# A nanobody against a Prevotellaceae pilus formation domain protein

An isoleucine on one strand of the target lay against four side chains of the starting nanobody, drawn from both its framework and its CDR3 loop. The target was a pilus formation protein N-terminal domain-containing protein from Prevotellaceae, and the sequence may represent only one domain.

Target: MKRMNLSKWTISLLCVCFISLTSCDKTDFDAKERQEMKRKESEKKKQEEEKKKQEEEKKKKEEEEKKKQEEEKKKQEEEKKKKEEEEKKRREEEERKKTQLILDPSTLTLSPIEAKNVYIKNGTAPYEVNALDKKIALITLHNDRNFFVVTGGYSGETEIVVTDKNKKTAKITVKVKGQKLSALKFSKASVGLSVGQMEKVNIQSGAYPYKASAEDNNIVKVDVSDATITIKALKIGTTVINVSDRDGRKGRISVTVTK

Starting nanobody: QVQLVESGGGMVQPGGSLRLSCAASGFTFSDSVMSWVRRAPGKGPEWVSYINQKSTQILYADSVKGRFTISRDNAKNTLYLQMNSLKPEDTALYYCARIDTTERPRTYWGQGTQVTVSS

Modelled complex:
Amino acid sequence: MKRMNLSKWTISLLCVCFISLTSCDKTDFDAKERQEMKRKESEKKKQEEEKKKQEEEKKKKEEEEKKKQEEEKKKQEEEKKKKEEEEKKRREEEERKKTQLILDPSTLTLSPIEAKNVYIKNGTAPYEVNALDKKIALITLHNDRNFFVVTGGYSGETEIVVTDKNKKTAKITVKVKGQKLSALKFSKASVGLSVGQMEKVNIQSGAYPYKASAEDNNIVKVDVSDATITIKALKIGTTVINVSDRDGRKGRISVTVTK
Amino acid sequence: QVQLVESGGGMVQPGGSLRLSCAASGFTFSDSVMSWVRRAPGKGPEWVSYINQKSTQILYADSVKGRFTISRDNAKNTLYLQMNSLKPEDTALYYCARIDTTERPRTYWGQGTQVTVSS
Repeated sequence: MKRMNLSKWTISLLCVCFISLTSCDKTDFDAKERQEMKRKESEKKKQEEEKKKQEEEKKKKEEEEKKKQEEEKKKQEEEKKKKEEEEKKRREEEERKKTQLILDPSTLTLSPIEAKNVYIKNGTAPYEVNALDKKIALITLHNDRNFFVVTGGYSGETEIVVTDKNKKTAKITVKVKGQKLSALKFSKASVGLSVGQMEKVNIQSGAYPYKASAEDNNIVKVDVSDATITIKALKIGTTVINVSDRDGRKGRISVTVTK
Repeated sequence: QVQLVESGGGMVQPGGSLRLSCAASGFTFSDSVMSWVRRAPGKGPEWVSYINQKSTQILYADSVKGRFTISRDNAKNTLYLQMNSLKPEDTALYYCARIDTTERPRTYWGQGTQVTVSS
């Protein structure tokens, strides 16, 4: 709706036509009309200025409100991100405490001086890594990479115990293979004795220390010292002496005792 | 190229002494675990001794403990084995071994030096 008060200007123009006959009326009419026109123009400028002020104030309020909303949104987003990060850390810590320490692999077979790695999973460094028999399993620990290296030493079997910062433990069984075993060799594979006689048999292969025992210790007495087996005949009969070495090599000596 | 060259072997009477050396090149010696391994006639390899990078872990096989001493000189890239009170059972080809204990472990061997203990 356009409300323009143009009718007030039109009425003022009509009075101007009669001023030429009377000088007093003409002068007064023109002065009043110019004064009213100036007053209306001044009121219109005031209204426009006030309207501009209200629009500018509204824009300022809208900008300020928009800035506050953006700041609040950023603050809420930052707080949400912080809460999510804290909850993620809390859940990860709880999971780590509840989960079992895992070694990969969980069993290991090595040749002598062969080395293989073992990874530590679900644990927290630093680790303690200890072999029950350090001569079978030799350990190099890499705490910064969560693994250790096992080097085979003596043939045999042992366990390695891993303990993390939180006292969680895991075990790995390590077997170090011996060389392919050949039968023990002797200076004599069979021995014939009379009751009361003594004979020595040398062990010509294998690895110290040796063990020797008779299957029937009523027939012979057996002792081993270094690589020499001493056999004493006790009773008429036949028996076998079983011999083994450090690495599990085996051999047999047949013994016959006569009168 | 990894090279391990053993020396110092020979013939000696029972009760004698020998000192083995292993000159190493082609790798960072001070970062490697080192070992002596021996092979007697007709037998497989027998681990003799082990020494870690900084000589803080030293192990010996029971058969040589108290008689043999392993050492290393990281400045000279050299591994040593002092062998005292030698026995005929110590007769073997003695190898220097480098054990690479990184994430992909591998063992390297020299050609060996012969030690013969006989009267």

All complexes were modeled, and all binding outcomes were predicted from them rather than measured. Numbering runs sequentially along each chain and follows no antibody scheme.

That isoleucine, I113, met binder residues V37, I99, T107 and W109. CDR3 also reached across the target's strands to Y119, T140, F147 and V149. Each variant was made from the best design so far, called the incumbent.

## 1. T101V and T107I

With these two CDR3 replacements, the nanobody was expected to bind more tightly than the starting design, and it became the incumbent. V101 kept threonine's contacts with target T140 and V149 and its backbone hydrogen bond to H142. I107 still rested on target I113 but gave up a hydrogen bond to that residue's backbone. Less polar side chains may have suited this surface, although the pose shifted and this comparison could not separate the replacements.

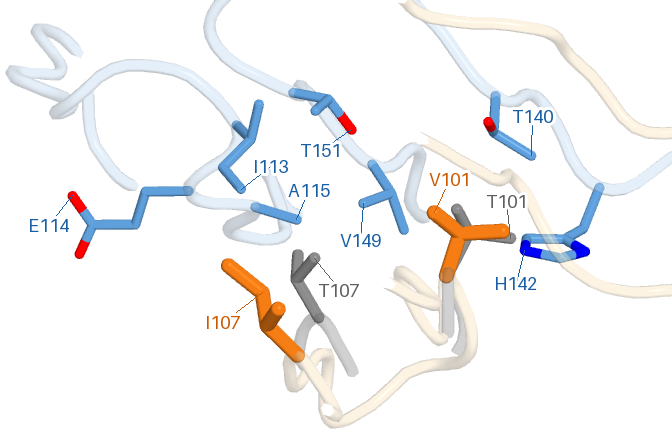
T101V and T107I near target I113, T140, H142 and V149, with old side chains in gray, new ones in orange and target residues in blue. Dashes in these pictures mark polar contacts in a single prediction; the text follows the consensus of the predictions, so the two can differ.

## 2. V101T

Restoring threonine at 101 alone gave a variant predicted to associate less readily than the incumbent. The backbone bond to target H142 and the contact with T140 survived, but packing against V149 was lost, and gains elsewhere did not compensate. Valine has a methyl group where threonine has a hydroxyl, which probably made it the better neighbor for V149. V101 stayed.

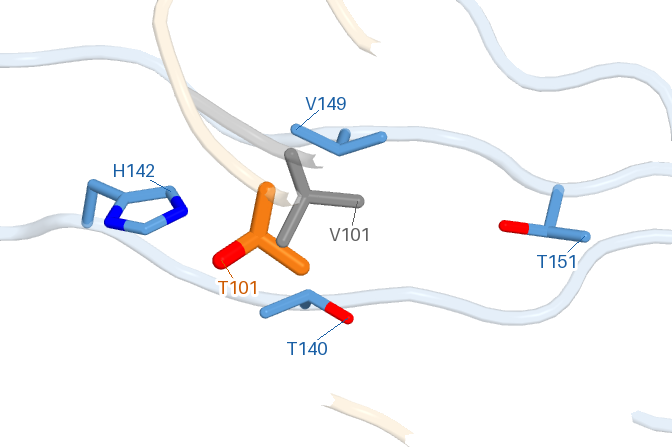
V101T beside target T140, H142, V149 and T151.

## 3. P105W

Once P105W was made in CDR3, the modeled grip was far looser than the incumbent's. Proline had lain against target A115, K116 and V149, whereas the variant could not be placed reliably. The large indole may have lacked room, or the loop may have needed proline's rigidity. Proline was retained.

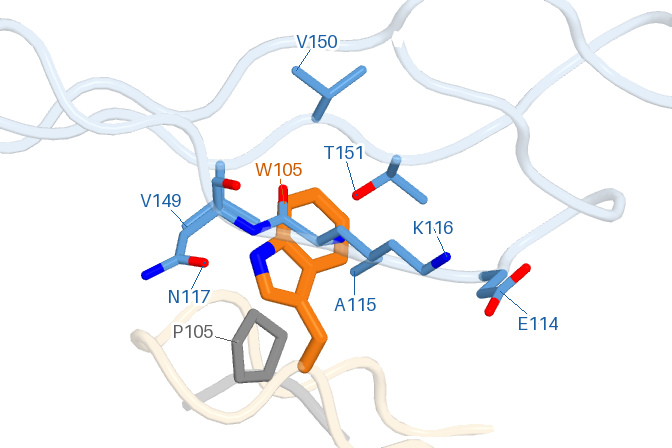
P105W, laid onto the incumbent's pose, near target A115, K116, N117 and V149.

## 4. Y50N and V101L

Combining Y50N in CDR2 with V101L in CDR3 gave a computed interface far worse than the incumbent's, and neither was kept. Y50 had packed against target L138 and T151, and V101 against T140 and V149. No dependable pose emerged to show new contacts. Lost nonpolar surface at 50, crowding at 101, or both could have been responsible.

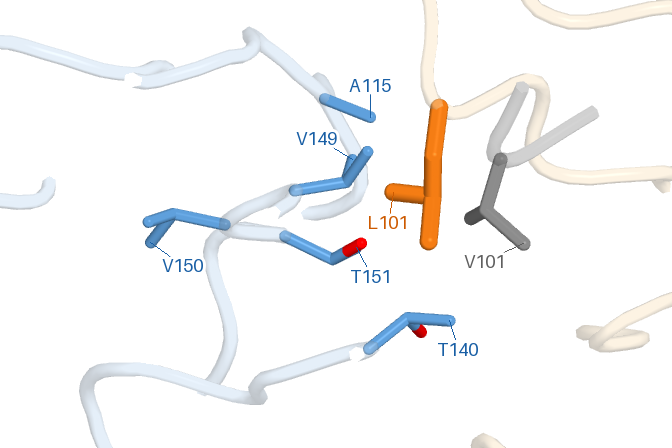
V101L, laid onto the incumbent's pose, near target T140, V149 and T151.

## 5. I99V

The CDR3 replacement I99V diminished predicted binding relative to the incumbent. Isoleucine had packed against target T151, while valine only grazed T140, V149 and T151. With one carbon fewer, it apparently fell short of the surface, and I99 remained.

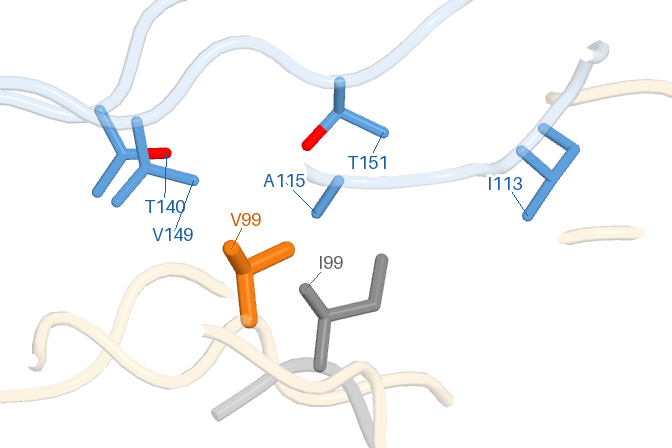
I99V near target I113, T140, V149 and T151.

## 6. T102S

The T102S variant was expected to bind more tightly than the incumbent and took its place. This CDR3 position was peripheral: threonine had brushed target F147 and V149, and serine brushed those residues and H142. Such light contacts did not explain the gain.

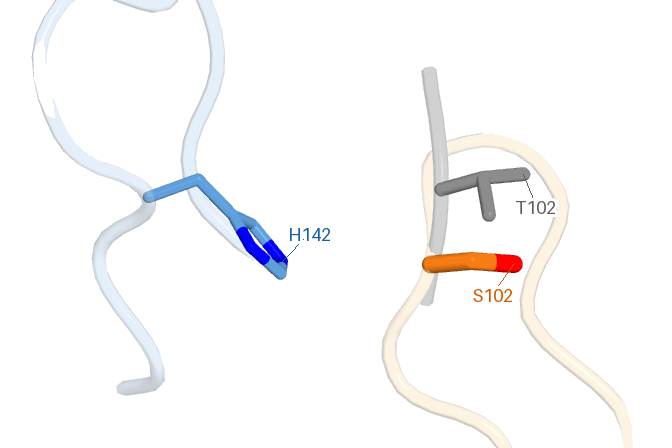
T102S beside target H142.

## 7. Q53S and L59M

The variant carrying both CDR2 replacements was predicted to associate less readily than the incumbent and was set aside. S53 lost glutamine's faint contact with target T140. M59 kept leucine's packing against target K135 and L138 and added Y154, which also gained a backbone hydrogen bond with binder D62 as the pose shifted. The added contacts brought no net benefit, and neither replacement could be blamed alone.

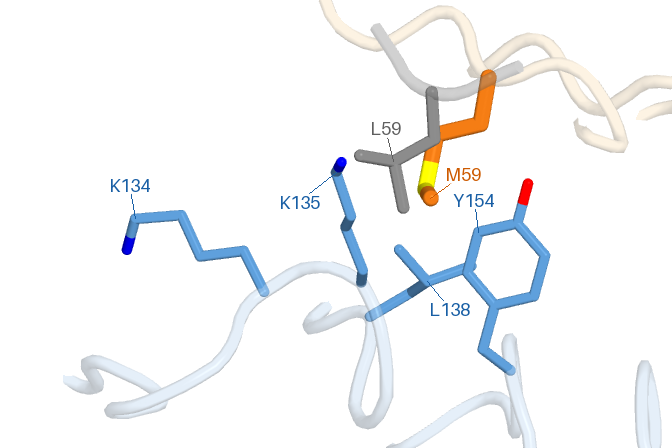
L59M near target K134, K135, L138 and Y154.

## 8. Q53W

With Q53W, the modeled grip became far looser than the incumbent's. Tryptophan packed against target T140 and H142, where glutamine had only skimmed T140. Although the framework also gained contacts, binder E103 lost its hydrogen bond and packing with target Y119, and binder I99 left target I113. Accommodating the indole seemed to cost CDR3 its fit, so Q53 stayed.

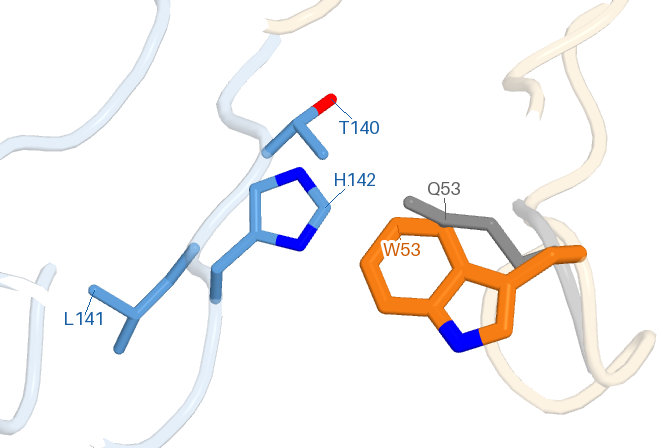
Q53W near target T140, L141 and H142, with the old binder laid onto the new pose.

## 9. A97P and E103D

These CDR3 replacements gave a computed interface far worse than the incumbent's, and both were dropped. Position 97 made no lasting target contact before or after. E103 had hydrogen-bonded to target Y119 and packed against Y119 and F147. The shorter D103 had only backbone hydrogen bonds, to N117 and Y119. The pose moved, and binder W47, Y50 and L59 each lost packing. Aspartate may have lacked reach, but proline could also have distorted the base of the loop.

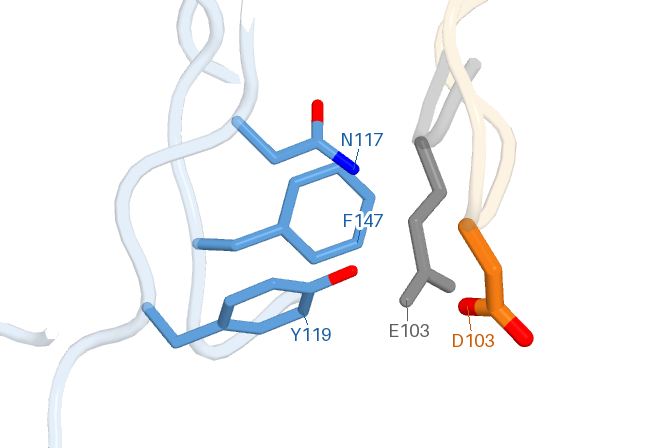
E103D beside target N117, Y119 and F147.

## 10. D100E

D100E in CDR3 greatly diminished predicted binding, leaving the incumbent in place. Aspartate had made no stable contact with the target, and the variant had no trustworthy pose, so contacts offered no explanation. One possibility was that D100 helped shape the loop.

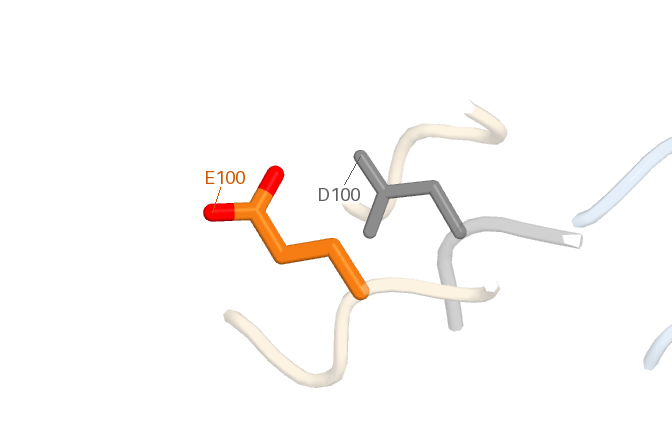
D100E, with no target residue close enough to be drawn.

## 11. V101T and I107T

Returning both positions to threonine was expected to weaken binding relative to the incumbent. T101 kept valine's contacts, and T107 regained the hydrogen bond to the backbone of target I113. The pose shifted, restoring a salt bridge between binder D62 and target K135 but removing, among other contacts, the packing of binder L59 on K135 and I99 on I113. The result agreed with the first variant, and V101 and I107 stayed.

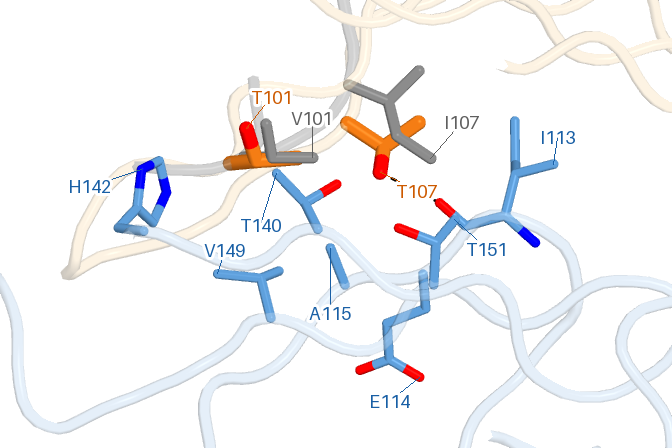
V101T and I107T near target I113, T140, H142 and V149.

## 12. Y50L

The Y50L variant was predicted to associate more readily than the incumbent and succeeded it. Tyrosine had lain against target L138 and T151; leucine kept T151 and engaged I113. Binder V33 and N52 took up packing against L138, while a few contacts elsewhere lapsed, including that of binder I99 with I113. A smaller, still hydrophobic side chain plausibly let neighboring residues settle closer to the target.

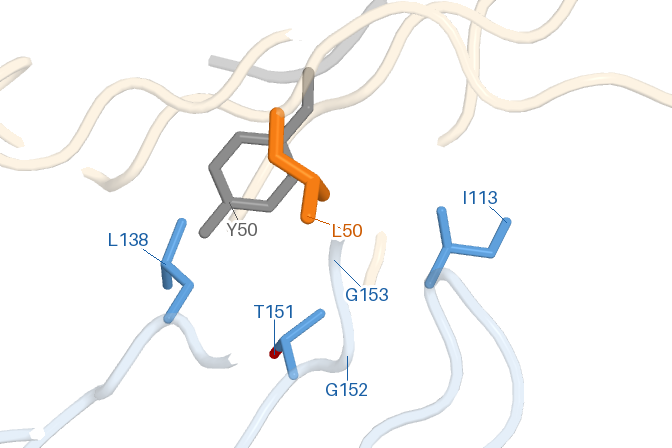
Y50L near target I113, L138, T151 and G153.

## 13. V101L

Once V101L was made alone, the modeled grip was far looser than the incumbent's. Leucine still touched target T140 and V149, but the backbone hydrogen bond to H142 disappeared. Its extra length probably held the loop away from that strand, which may also have affected the fourth variant. V101 was retained.

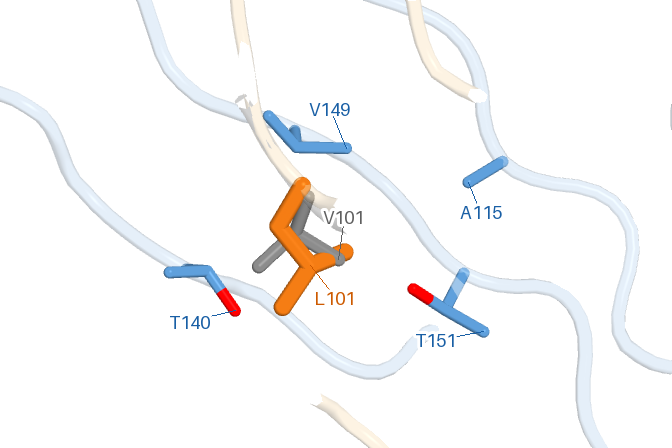
V101L near target A115, T140, V149 and T151.

## 14. V101P and I107T

This pair gave a computed interface about equal to that of the incumbent, which remained in place. P101 preserved packing against target T140 and V149 and the backbone bond to H142, presumably through its carbonyl, since proline has no amide hydrogen. T107 still packed against target I113 and added a hydrogen bond to its backbone. A compact nonpolar residue again seemed to fit at 101, although the two replacements could have offset each other.

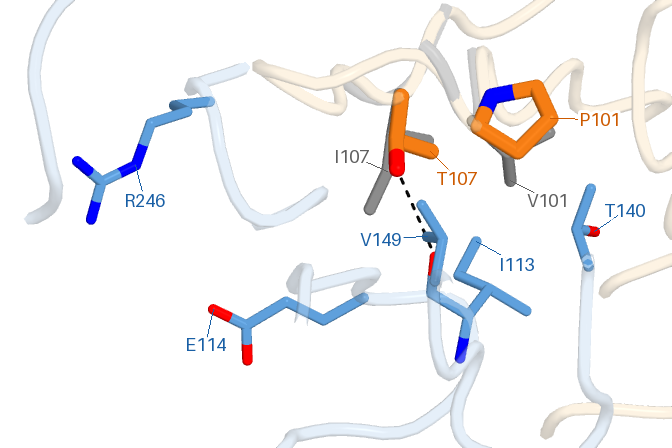
V101P and I107T near target I113, T140 and V149, with the old binder laid onto the new pose.

## The final design

The best design was the twelfth variant, carrying Y50L, T101V, T102S and T107I. It was predicted to bind far better than the starting nanobody, and its interface was modeled with confidence.

Final nanobody: QVQLVESGGGMVQPGGSLRLSCAASGFTFSDSVMSWVRRAPGKGPEWVSLINQKSTQILYADSVKGRFTISRDNAKNTLYLQMNSLKPEDTALYYCARIDVSERPRIYWGQGTQVTVSS

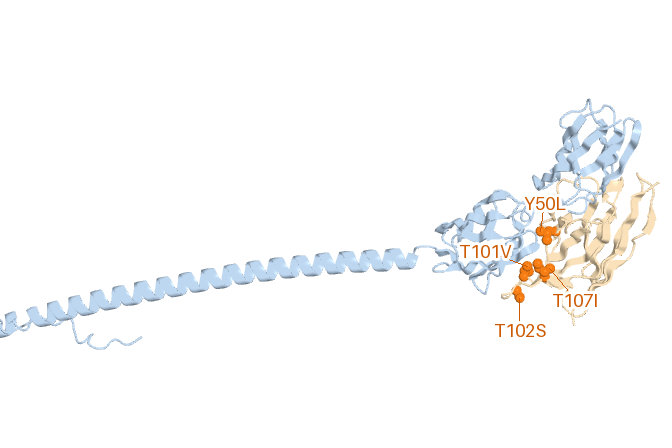
The final complex, with the target in pale blue, the binder in pale orange and side chains that differ from the start as orange spheres.

## What the target wanted from a binder

The predictions favored hydrophobic cover for target I113, supplied by binder V37, W47, L50, I107 and W109, while binder V33, N52, Q57 and L59 gathered around target L138. Leucine was preferred to tyrosine at 50. The case for isoleucine at 107 was less certain, because it was never changed alone.

In CDR3, they favored a compact nonpolar side chain at 101 that met target T140 and V149 while preserving the backbone bond to H142. They also preferred isoleucine to valine at 99 and, for unclear reasons, serine to threonine at 102. Binder D100 and P105 were best left alone, as was probably E103, which lay against target Y119 and F147 but was replaced only in a pair.

The predictions argued most clearly against tryptophan at 53 or 105 and longer side chains at 100 or 101. Added bulk was a poor bargain where it appeared to disturb the fit of CDR3 along the target's strands.